# Reading the interface of a minibinder for a DNA-packaging protein

Our target is a DNA-packaging protein, with this sequence: MAVGDEYLASVRHSVRLSSTVHDGELTDLINAARADLVLGGVLEAKANDETDPLIKKAVTTYVKAEFGLDNEDADRLRASYKEQRNGLSLSDSYIAAEGG

The minibinder starts out as: QSVPEFVEEVRRLLREVEEPWIEEEQMIFQIEVMLRGIEEGGTASEELRSALRRTARALVAGDEAEARRLADEAIRMMREAKAAQ

The two are predicted to dock like this:
């Protein structure tokens, strides 16, 4: 799925980059997070919704965990992402088609 | 006591949490997911409402251990309800 310019910029800034040199890798990680959310049960339309702040938070946590070389917080970020995915997967708002 | 008033109350409390880090951000995330579902479904049990208010208040007070206990309890309530279906 395409990644919007503002969404990509927000993720870029979350990993403390000002240059677009790594945007290809960031785009790949964003799409990996989206795919992982779908595998966990989140509807594809919800996982790709760039206006949803909870989806954005989960995607950003995944990218923070997987991008970069400093792993001091990586295990905690990976654990946090998995808990975030599990929380979304318990919610009818994120797993039910046309849900209310 | 309305659902919109309840959701707004908890969201206001969460905005008072200063400089949350990984664990506090995680608990805020879980509360927000539950609030989104309550907002869309239009209902929540009194037990769930109580747990969510208390979790948010514990986060504001900086009591991470209490917040974690209460958040885990709310999550457990949801898992048990789904398993019964």
């Amino acid at each position: 799925m395409a990644v919007g310019d503002e969404y990509l910029a927000s993720v870029r800034h979350s990993v403390r980059l000002s240059s677009t040199v790594h945007d290809g890798e960031l785009t790949d990680l964003i799409n990996a997070a989206r795919a992982d959310l779908v595998l966990g049960g989140v509807l594809e339309a919800k996982a790709n919704d760039e206006t949803d702040p909870l989806i954005k938070k989960a995607v950003t946590t995944y990218v923070k965990a997987e991008f970069g070389l400093d792993n001091e917080d990586a295990d905690r970020l990976r654990a946090s992402y998995k808990e975030q995915r599990n929380g979304l997967s318990l919610s009818d708002s994120y797993i039910a088609a046309e849900g209310g | 006591q309305s659902v919109p008033e309840f959701v707004e109350e908890v969201r206001r409390l969460l905005r008072e949490v200063e400089e949350p880090w990984i664990e506090e951000e995680q608990m805020i995330f879980q509360i927000e997911v539950m609030l989104r579902g309550i907002e869309e479904g239009g209902t929540a049990s009194e037990e769930l409402r109580s747990a969510l208010r208390r979790t948010a208040r514990a986060l504001v007070a900086g009591d991470e251990a209490e917040a974690r206990r209460l958040a885990d309890e709310a999550i457990r309530m949801m898992r048990e309800a789904k398993a019964a279906q």

Every structure here is a prediction, and every statement about binding comes from computation rather than measurement.

## The middle and far end of helix 2

Let's begin with Phe29→Thr, in the binder's second helix. The phenylalanine ring lies against the target's Leu54, Lys57, Ala58, Gln84 and Leu88. With threonine there, computed binding goes down sharply, and the binder can no longer be placed on the target with confidence. A small polar side chain probably cannot fill this largely nonpolar patch. The starting design remains our parent sequence, the one we build on and compare against.

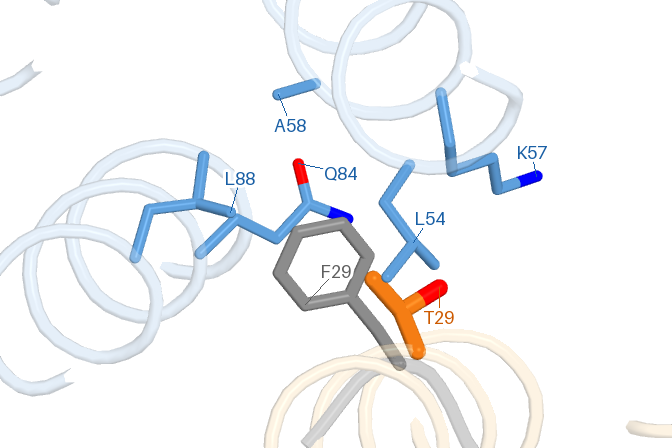
Phe29→Thr laid onto the parent's pose, with the old side chain in gray, the new one in orange, and target Leu54, Lys57, Ala58, Gln84 and Leu88 in blue. In every panel, a dashed line is a polar contact in that particular model; the text goes by what most predictions agree on, which may be fewer bonds.

Now take the same ring off the same patch with Phe29→Ala. Computed binding again falls a long way, and there is no reliable model of the complex. Being nonpolar is apparently not enough: a methyl group covers very little of the surface that the ring does.

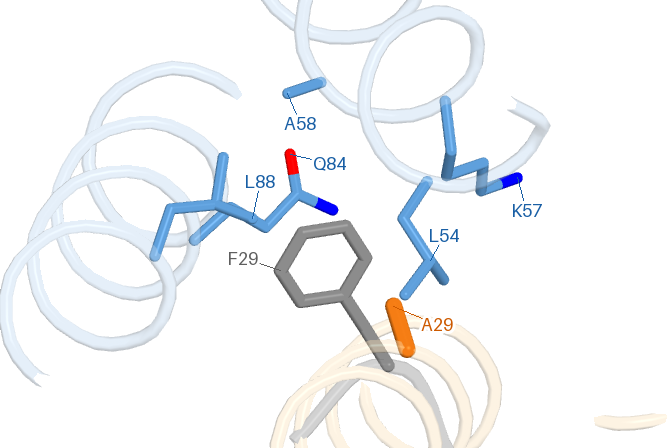
Phe29→Ala laid onto the parent's pose, among target Leu54, Lys57, Ala58, Gln84 and Leu88.

Farther along the helix, Glu40→Tyr replaces a glutamate that hydrogen-bonds to Ser93, in a target loop. Computed binding goes down. The tyrosine only grazes that serine, so the likely cost is the lost hydrogen bond, with little packing to make up for it.

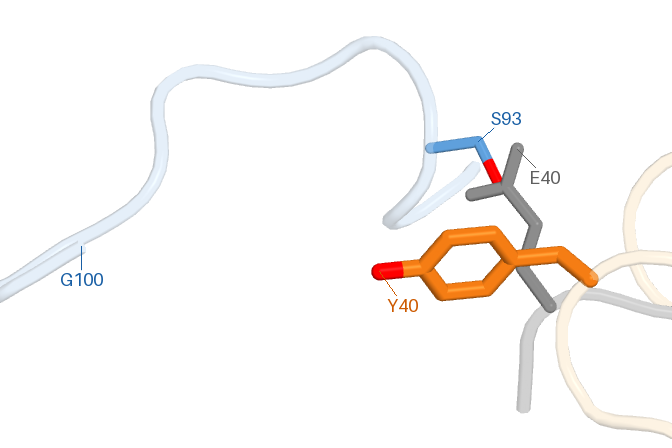
Glu40→Tyr, shown with target Ser93 and Gly100.

Here are two mutations together, Gln30→Lys and Gly41→Lys. The glutamine hydrogen-bonds to the backbone of target Glu83, while the glycine has no consistent contact. Computed binding goes up, and this variant becomes the parent sequence.

Binder Lys30 forms a salt bridge with target Glu83 and leans on target Leu90, while binder Lys41 pairs with target Asp92. The binder's Val33 also gains contacts, although its Ile22 loses some and its Glu23 parts from target Arg76. Placing positive charges near acidic residues plausibly helps, but this variant cannot tell us which lysine matters.

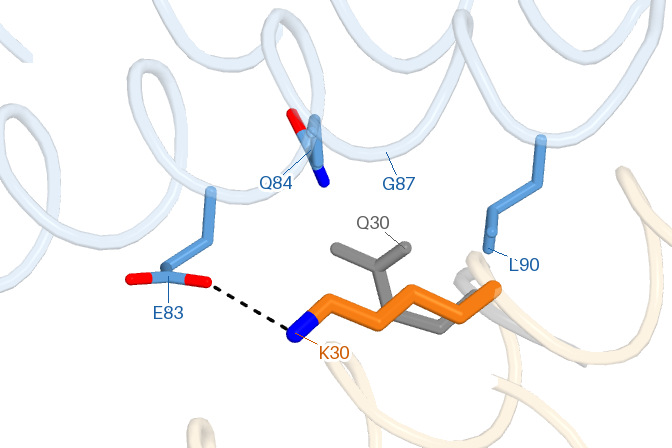
Gln30→Lys, shown with target Glu83, Gln84, Gly87 and Leu90.

What about Glu32→Ala, where the glutamate rests against target Leu54? We see a large drop in computed binding. Yet alanine still touches that leucine. Binder Lys30 and Val33 lose their packing against target Leu90 and Tyr94, respectively, but the contacts do not really explain so big an effect.

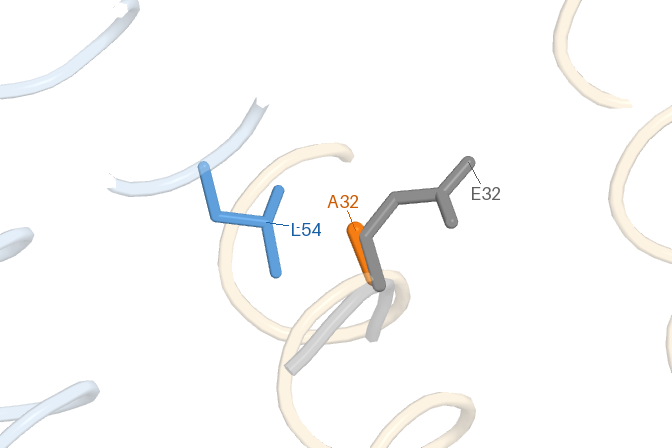
Glu32→Ala beside target Leu54.

## Helix 2 along the target's helices

Near the beginning of the helix, Ile22→Thr changes a residue that, in this parent sequence, lies against target Arg76. Computed binding falls. Threonine only brushes the target's Arg76, Leu77 and Ser80, and new hydrogen bonds elsewhere come with lost packing at binder Lys30 and Val33. It may simply be too short to engage this surface.

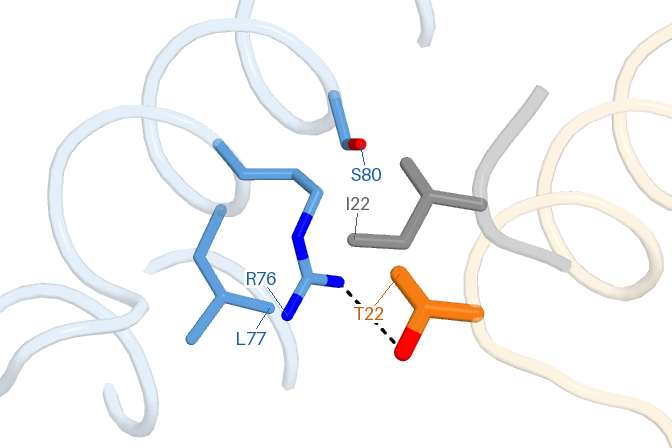
Ile22→Thr, shown with target Arg76, Leu77 and Ser80.

We return to Phe29→Thr, now with both added lysines present. Here the ring contacts the target's Leu54, Lys57, Gln84 and Leu88. Computed binding goes down steeply, and the binder's placement is again uncertain. The added salt bridges seem unable to stand in for the ring.

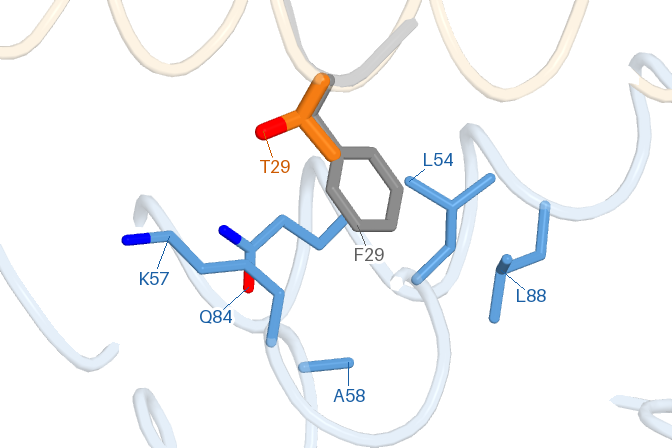
Phe29→Thr overlaid on the parent's pose, with target Leu54, Lys57, Ala58, Gln84 and Leu88.

One turn back, Gln26→Thr replaces a glutamine that sits against target Ser80 and Glu83. Computed binding rises, so Thr26 joins the parent sequence. Threonine keeps both contacts and adds a hydrogen bond to the serine. Binder Ile22 also regains target Asp73 and Leu77, and binder Glu23 recovers its salt bridge with target Arg76. Perhaps the shorter side chain lets this end of the helix settle closer.

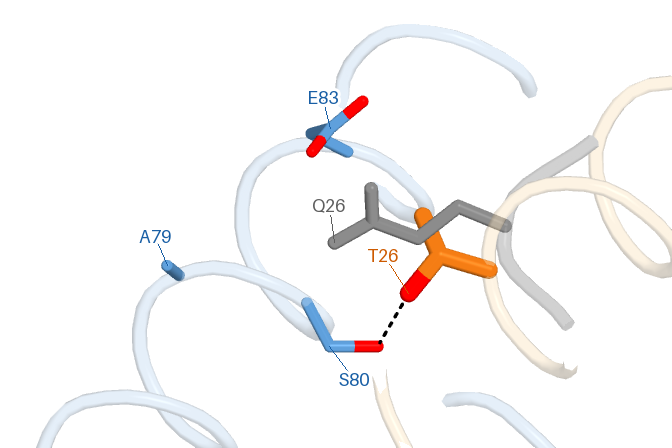
Gln26→Thr, shown with target Ala79, Ser80 and Glu83.

Glu23→Arg reverses the charge of the residue paired with target Arg76. The result is a steep fall in computed binding. The new arginine finds no lasting partner, and the binder shifts, bringing its Glu9, Arg12 and Leu13 onto the target while its Ile22 and Glu25 lose contacts. Repulsion between the arginines could contribute, on top of the missing salt bridge.

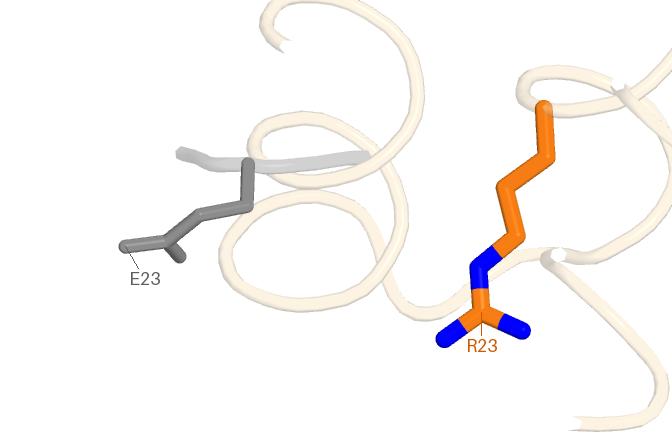
Glu23→Arg with the parent binder laid onto the new pose, and no target residue near enough to draw.

Suppose that same partner of target Arg76 becomes neutral, with Glu23→Leu. Computed binding drops heavily here too. Leucine makes no sustained contact, binder Thr26 loses its packing against target Ser80, and binder Arg68 loses a salt bridge to target Glu83. So repulsion is unlikely to be the whole story; the acidic side chain itself appears valuable.

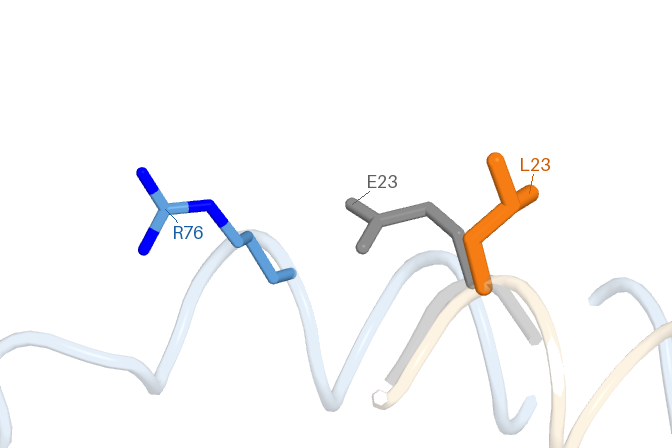
Glu23→Leu, shown with target Arg76.

Next door, Ile22→Glu puts a charge where isoleucine touches the target's Asp73, Arg76 and Leu77. Computed binding is essentially unchanged, and we keep the isoleucine. The glutamate lies against target Arg76 and Ser80, with a salt bridge to the first and a hydrogen bond to the second. But binder Glu23 and Thr26 lose their own bonds to those very residues, so this looks like an even trade.

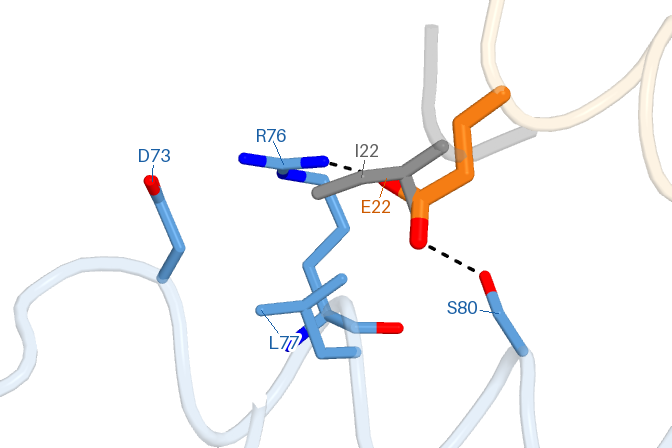
Ile22→Glu among target Asp73, Arg76, Leu77 and Ser80.

Val33→Met lengthens a side chain that only skims the target's Leu54, Gly87, Leu88 and Ser91. Computed binding holds about level, and the valine stays. Methionine presses against all of those residues and reaches target Leu90 and Tyr94 as well. Meanwhile, binder Glu40 loses its hydrogen bond to target Ser93, which may cancel the benefit. Notice that more contact need not mean stronger predicted binding.

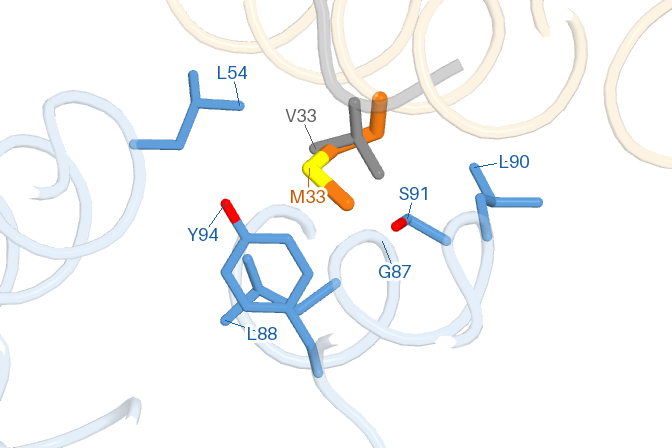
Val33→Met among target Leu54, Gly87, Leu88, Leu90, Ser91 and Tyr94.

With Ile22→Leu, we move a branch in the side chain that meets target Asp73, Arg76 and Leu77. This takes computed binding down. Leucine keeps the latter two contacts but exchanges target Asp73 for Ser80, and binder Glu25 stops packing against target Lys57. Since the two side chains are the same size, shape is the likely difference.

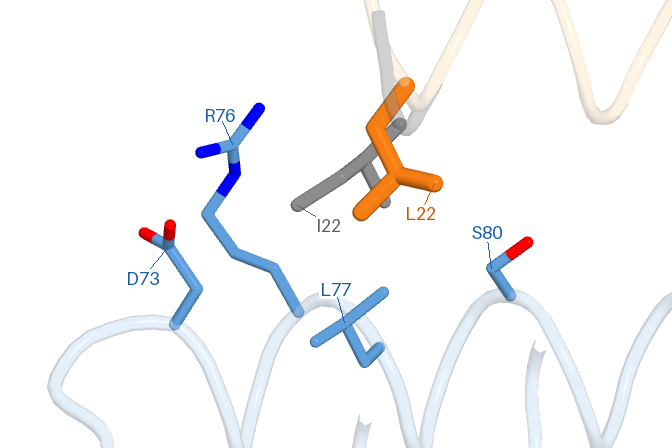
Ile22→Leu among target Asp73, Arg76, Leu77 and Ser80.

## Helices 2 and 4 around the target's C-terminal region

Over in the binder's fourth helix, one variant combines Met78→Val and Arg79→Ile. The methionine has no regular contact with the target, and the arginine just reaches target Leu90. Computed binding goes up, and both mutations enter the parent sequence. Binder Ile79 now nestles against that leucine, while Val78 stays out of contact. A better nonpolar match is a reasonable explanation, though we cannot separate the two mutations.

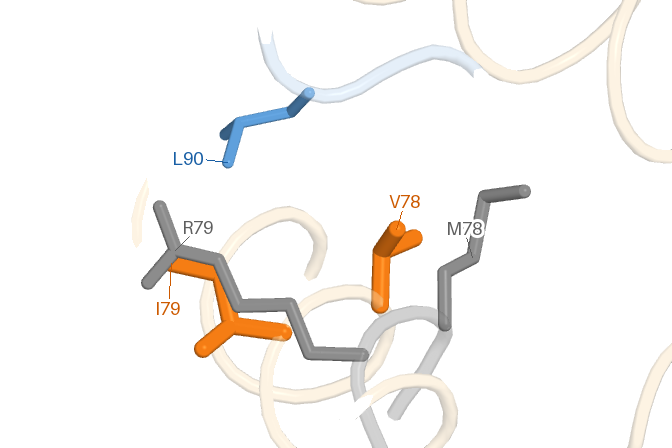
Met78→Val and Arg79→Ile, shown with target Leu90.

Back on helix 2, Glu40→Lys changes the hydrogen-bond partner of target Ser93. Computed binding goes far down. Lysine makes only glancing contact with target Asp92 and Ser93, and the distant salt bridge from binder Glu23 to target Arg76 disappears. As with tyrosine, losing the bond to the serine probably matters. A nearby acid does not guarantee a lysine a salt bridge.

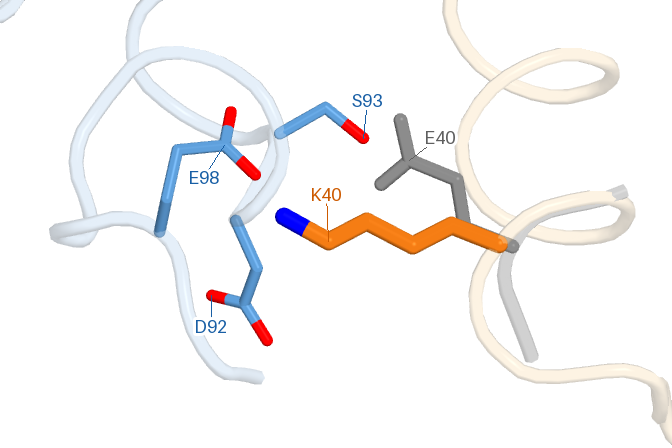
Glu40→Lys, shown with target Asp92, Ser93 and Glu98.

Phe29→Glu places an acid where the ring meets the target's Lys57, along with Leu54, Ala58, Gln84 and Leu88. The loss in computed binding is large, and no dependable arrangement of the complex emerges. Presumably, any attraction to the lysine cannot repay removing the ring and burying a charge between leucines.

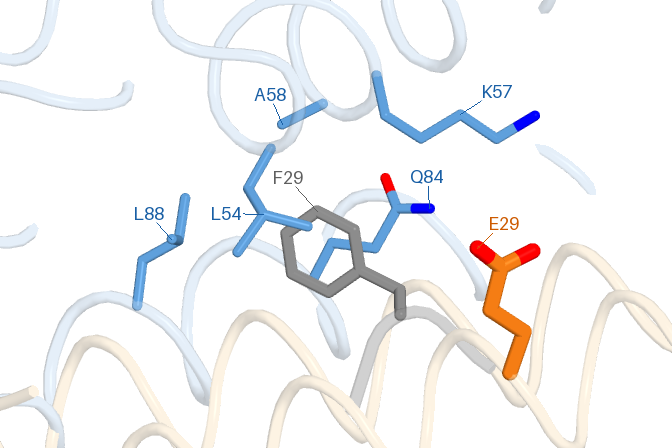
Phe29→Glu laid onto the parent's pose, among target Leu54, Lys57, Ala58, Gln84 and Leu88.

Consider Val33→His, where valine lightly touches the target's Leu54, Gly87, Leu88 and Ser91. Computed binding plunges, leaving us without a trustworthy structure to inspect. Since methionine is tolerated here, size alone is an unlikely cause. A rigid, polar ring may fit poorly where a flexible, nonpolar chain can adapt.

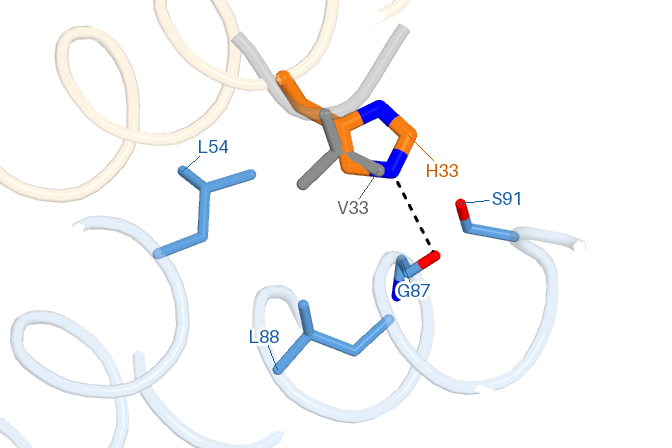
Val33→His laid onto the parent's pose, with target Leu54, Gly87, Leu88 and Ser91.

Lys30→Gln restores the starting residue in place of a lysine that forms a salt bridge with target Glu83. Computed binding rises, and we keep the mutation. Glutamine again hydrogen-bonds to that glutamate's backbone, and binder Lys82 gains a hydrogen bond to the backbone of target Leu90. This suggests that binder Lys41 is the useful half of the earlier pair, although the surrounding sequence differs between the two comparisons.

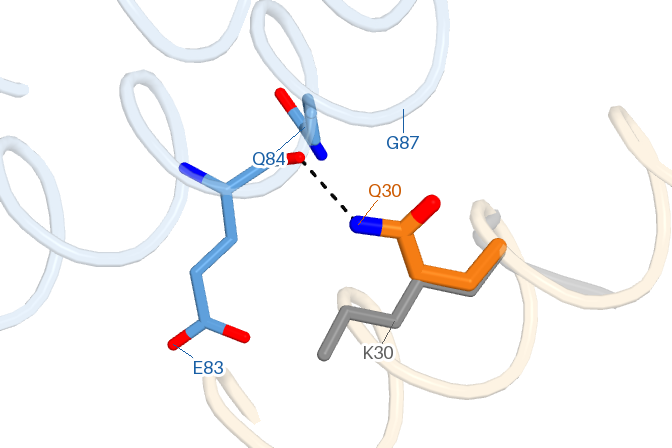
Lys30→Gln, shown with target Glu83, Gln84 and Gly87.

## The whole interface

That variant is the best of the series, with computed binding far above the start and a confidently predicted interface. It carries Gln26→Thr, Gly41→Lys, Met78→Val and Arg79→Ile.

Here is its sequence: QSVPEFVEEVRRLLREVEEPWIEEETMIFQIEVMLRGIEEKGTASEELRSALRRTARALVAGDEAEARRLADEAIRMVIEAKAAQ

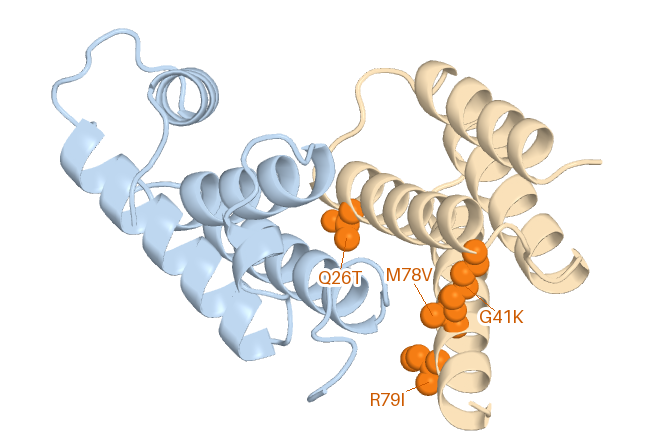
The final complex, with the target in pale blue, the binder in pale orange, and side chains that differ from the start as orange spheres.

So what does this target want? At the center of the binder's second helix, the predictions favor a large nonpolar ring, Phe29, against the patch around target Leu54 and Leu88. Toward the beginning of that helix, they favor Ile22 for its shape, an acidic Glu23 facing target Arg76, and a compact Thr26 that hydrogen-bonds to target Ser80. In the middle, they prefer glutamine to lysine at binder position 30, and glutamate to alanine at 32.

Around the target's loop, the favored design pairs binder Glu40 with target Ser93, and binder Lys41 and Lys82 with target Asp92. Nonpolar Ile79, tested only alongside Val78, covers target Leu90. The design also retains salt bridges from binder Glu25 to target Lys57 and from binder Arg36 to target Asp52, though no variant tests them directly.

As for what to avoid in the binder, the predictions argue against small or charged residues at 29, replacing the glutamates at 23, 32 or 40, threonine or leucine at 22, and histidine at 33. They tolerate glutamate at 22 and methionine at 33, where new contacts arrive with losses elsewhere and computed binding stays about the same.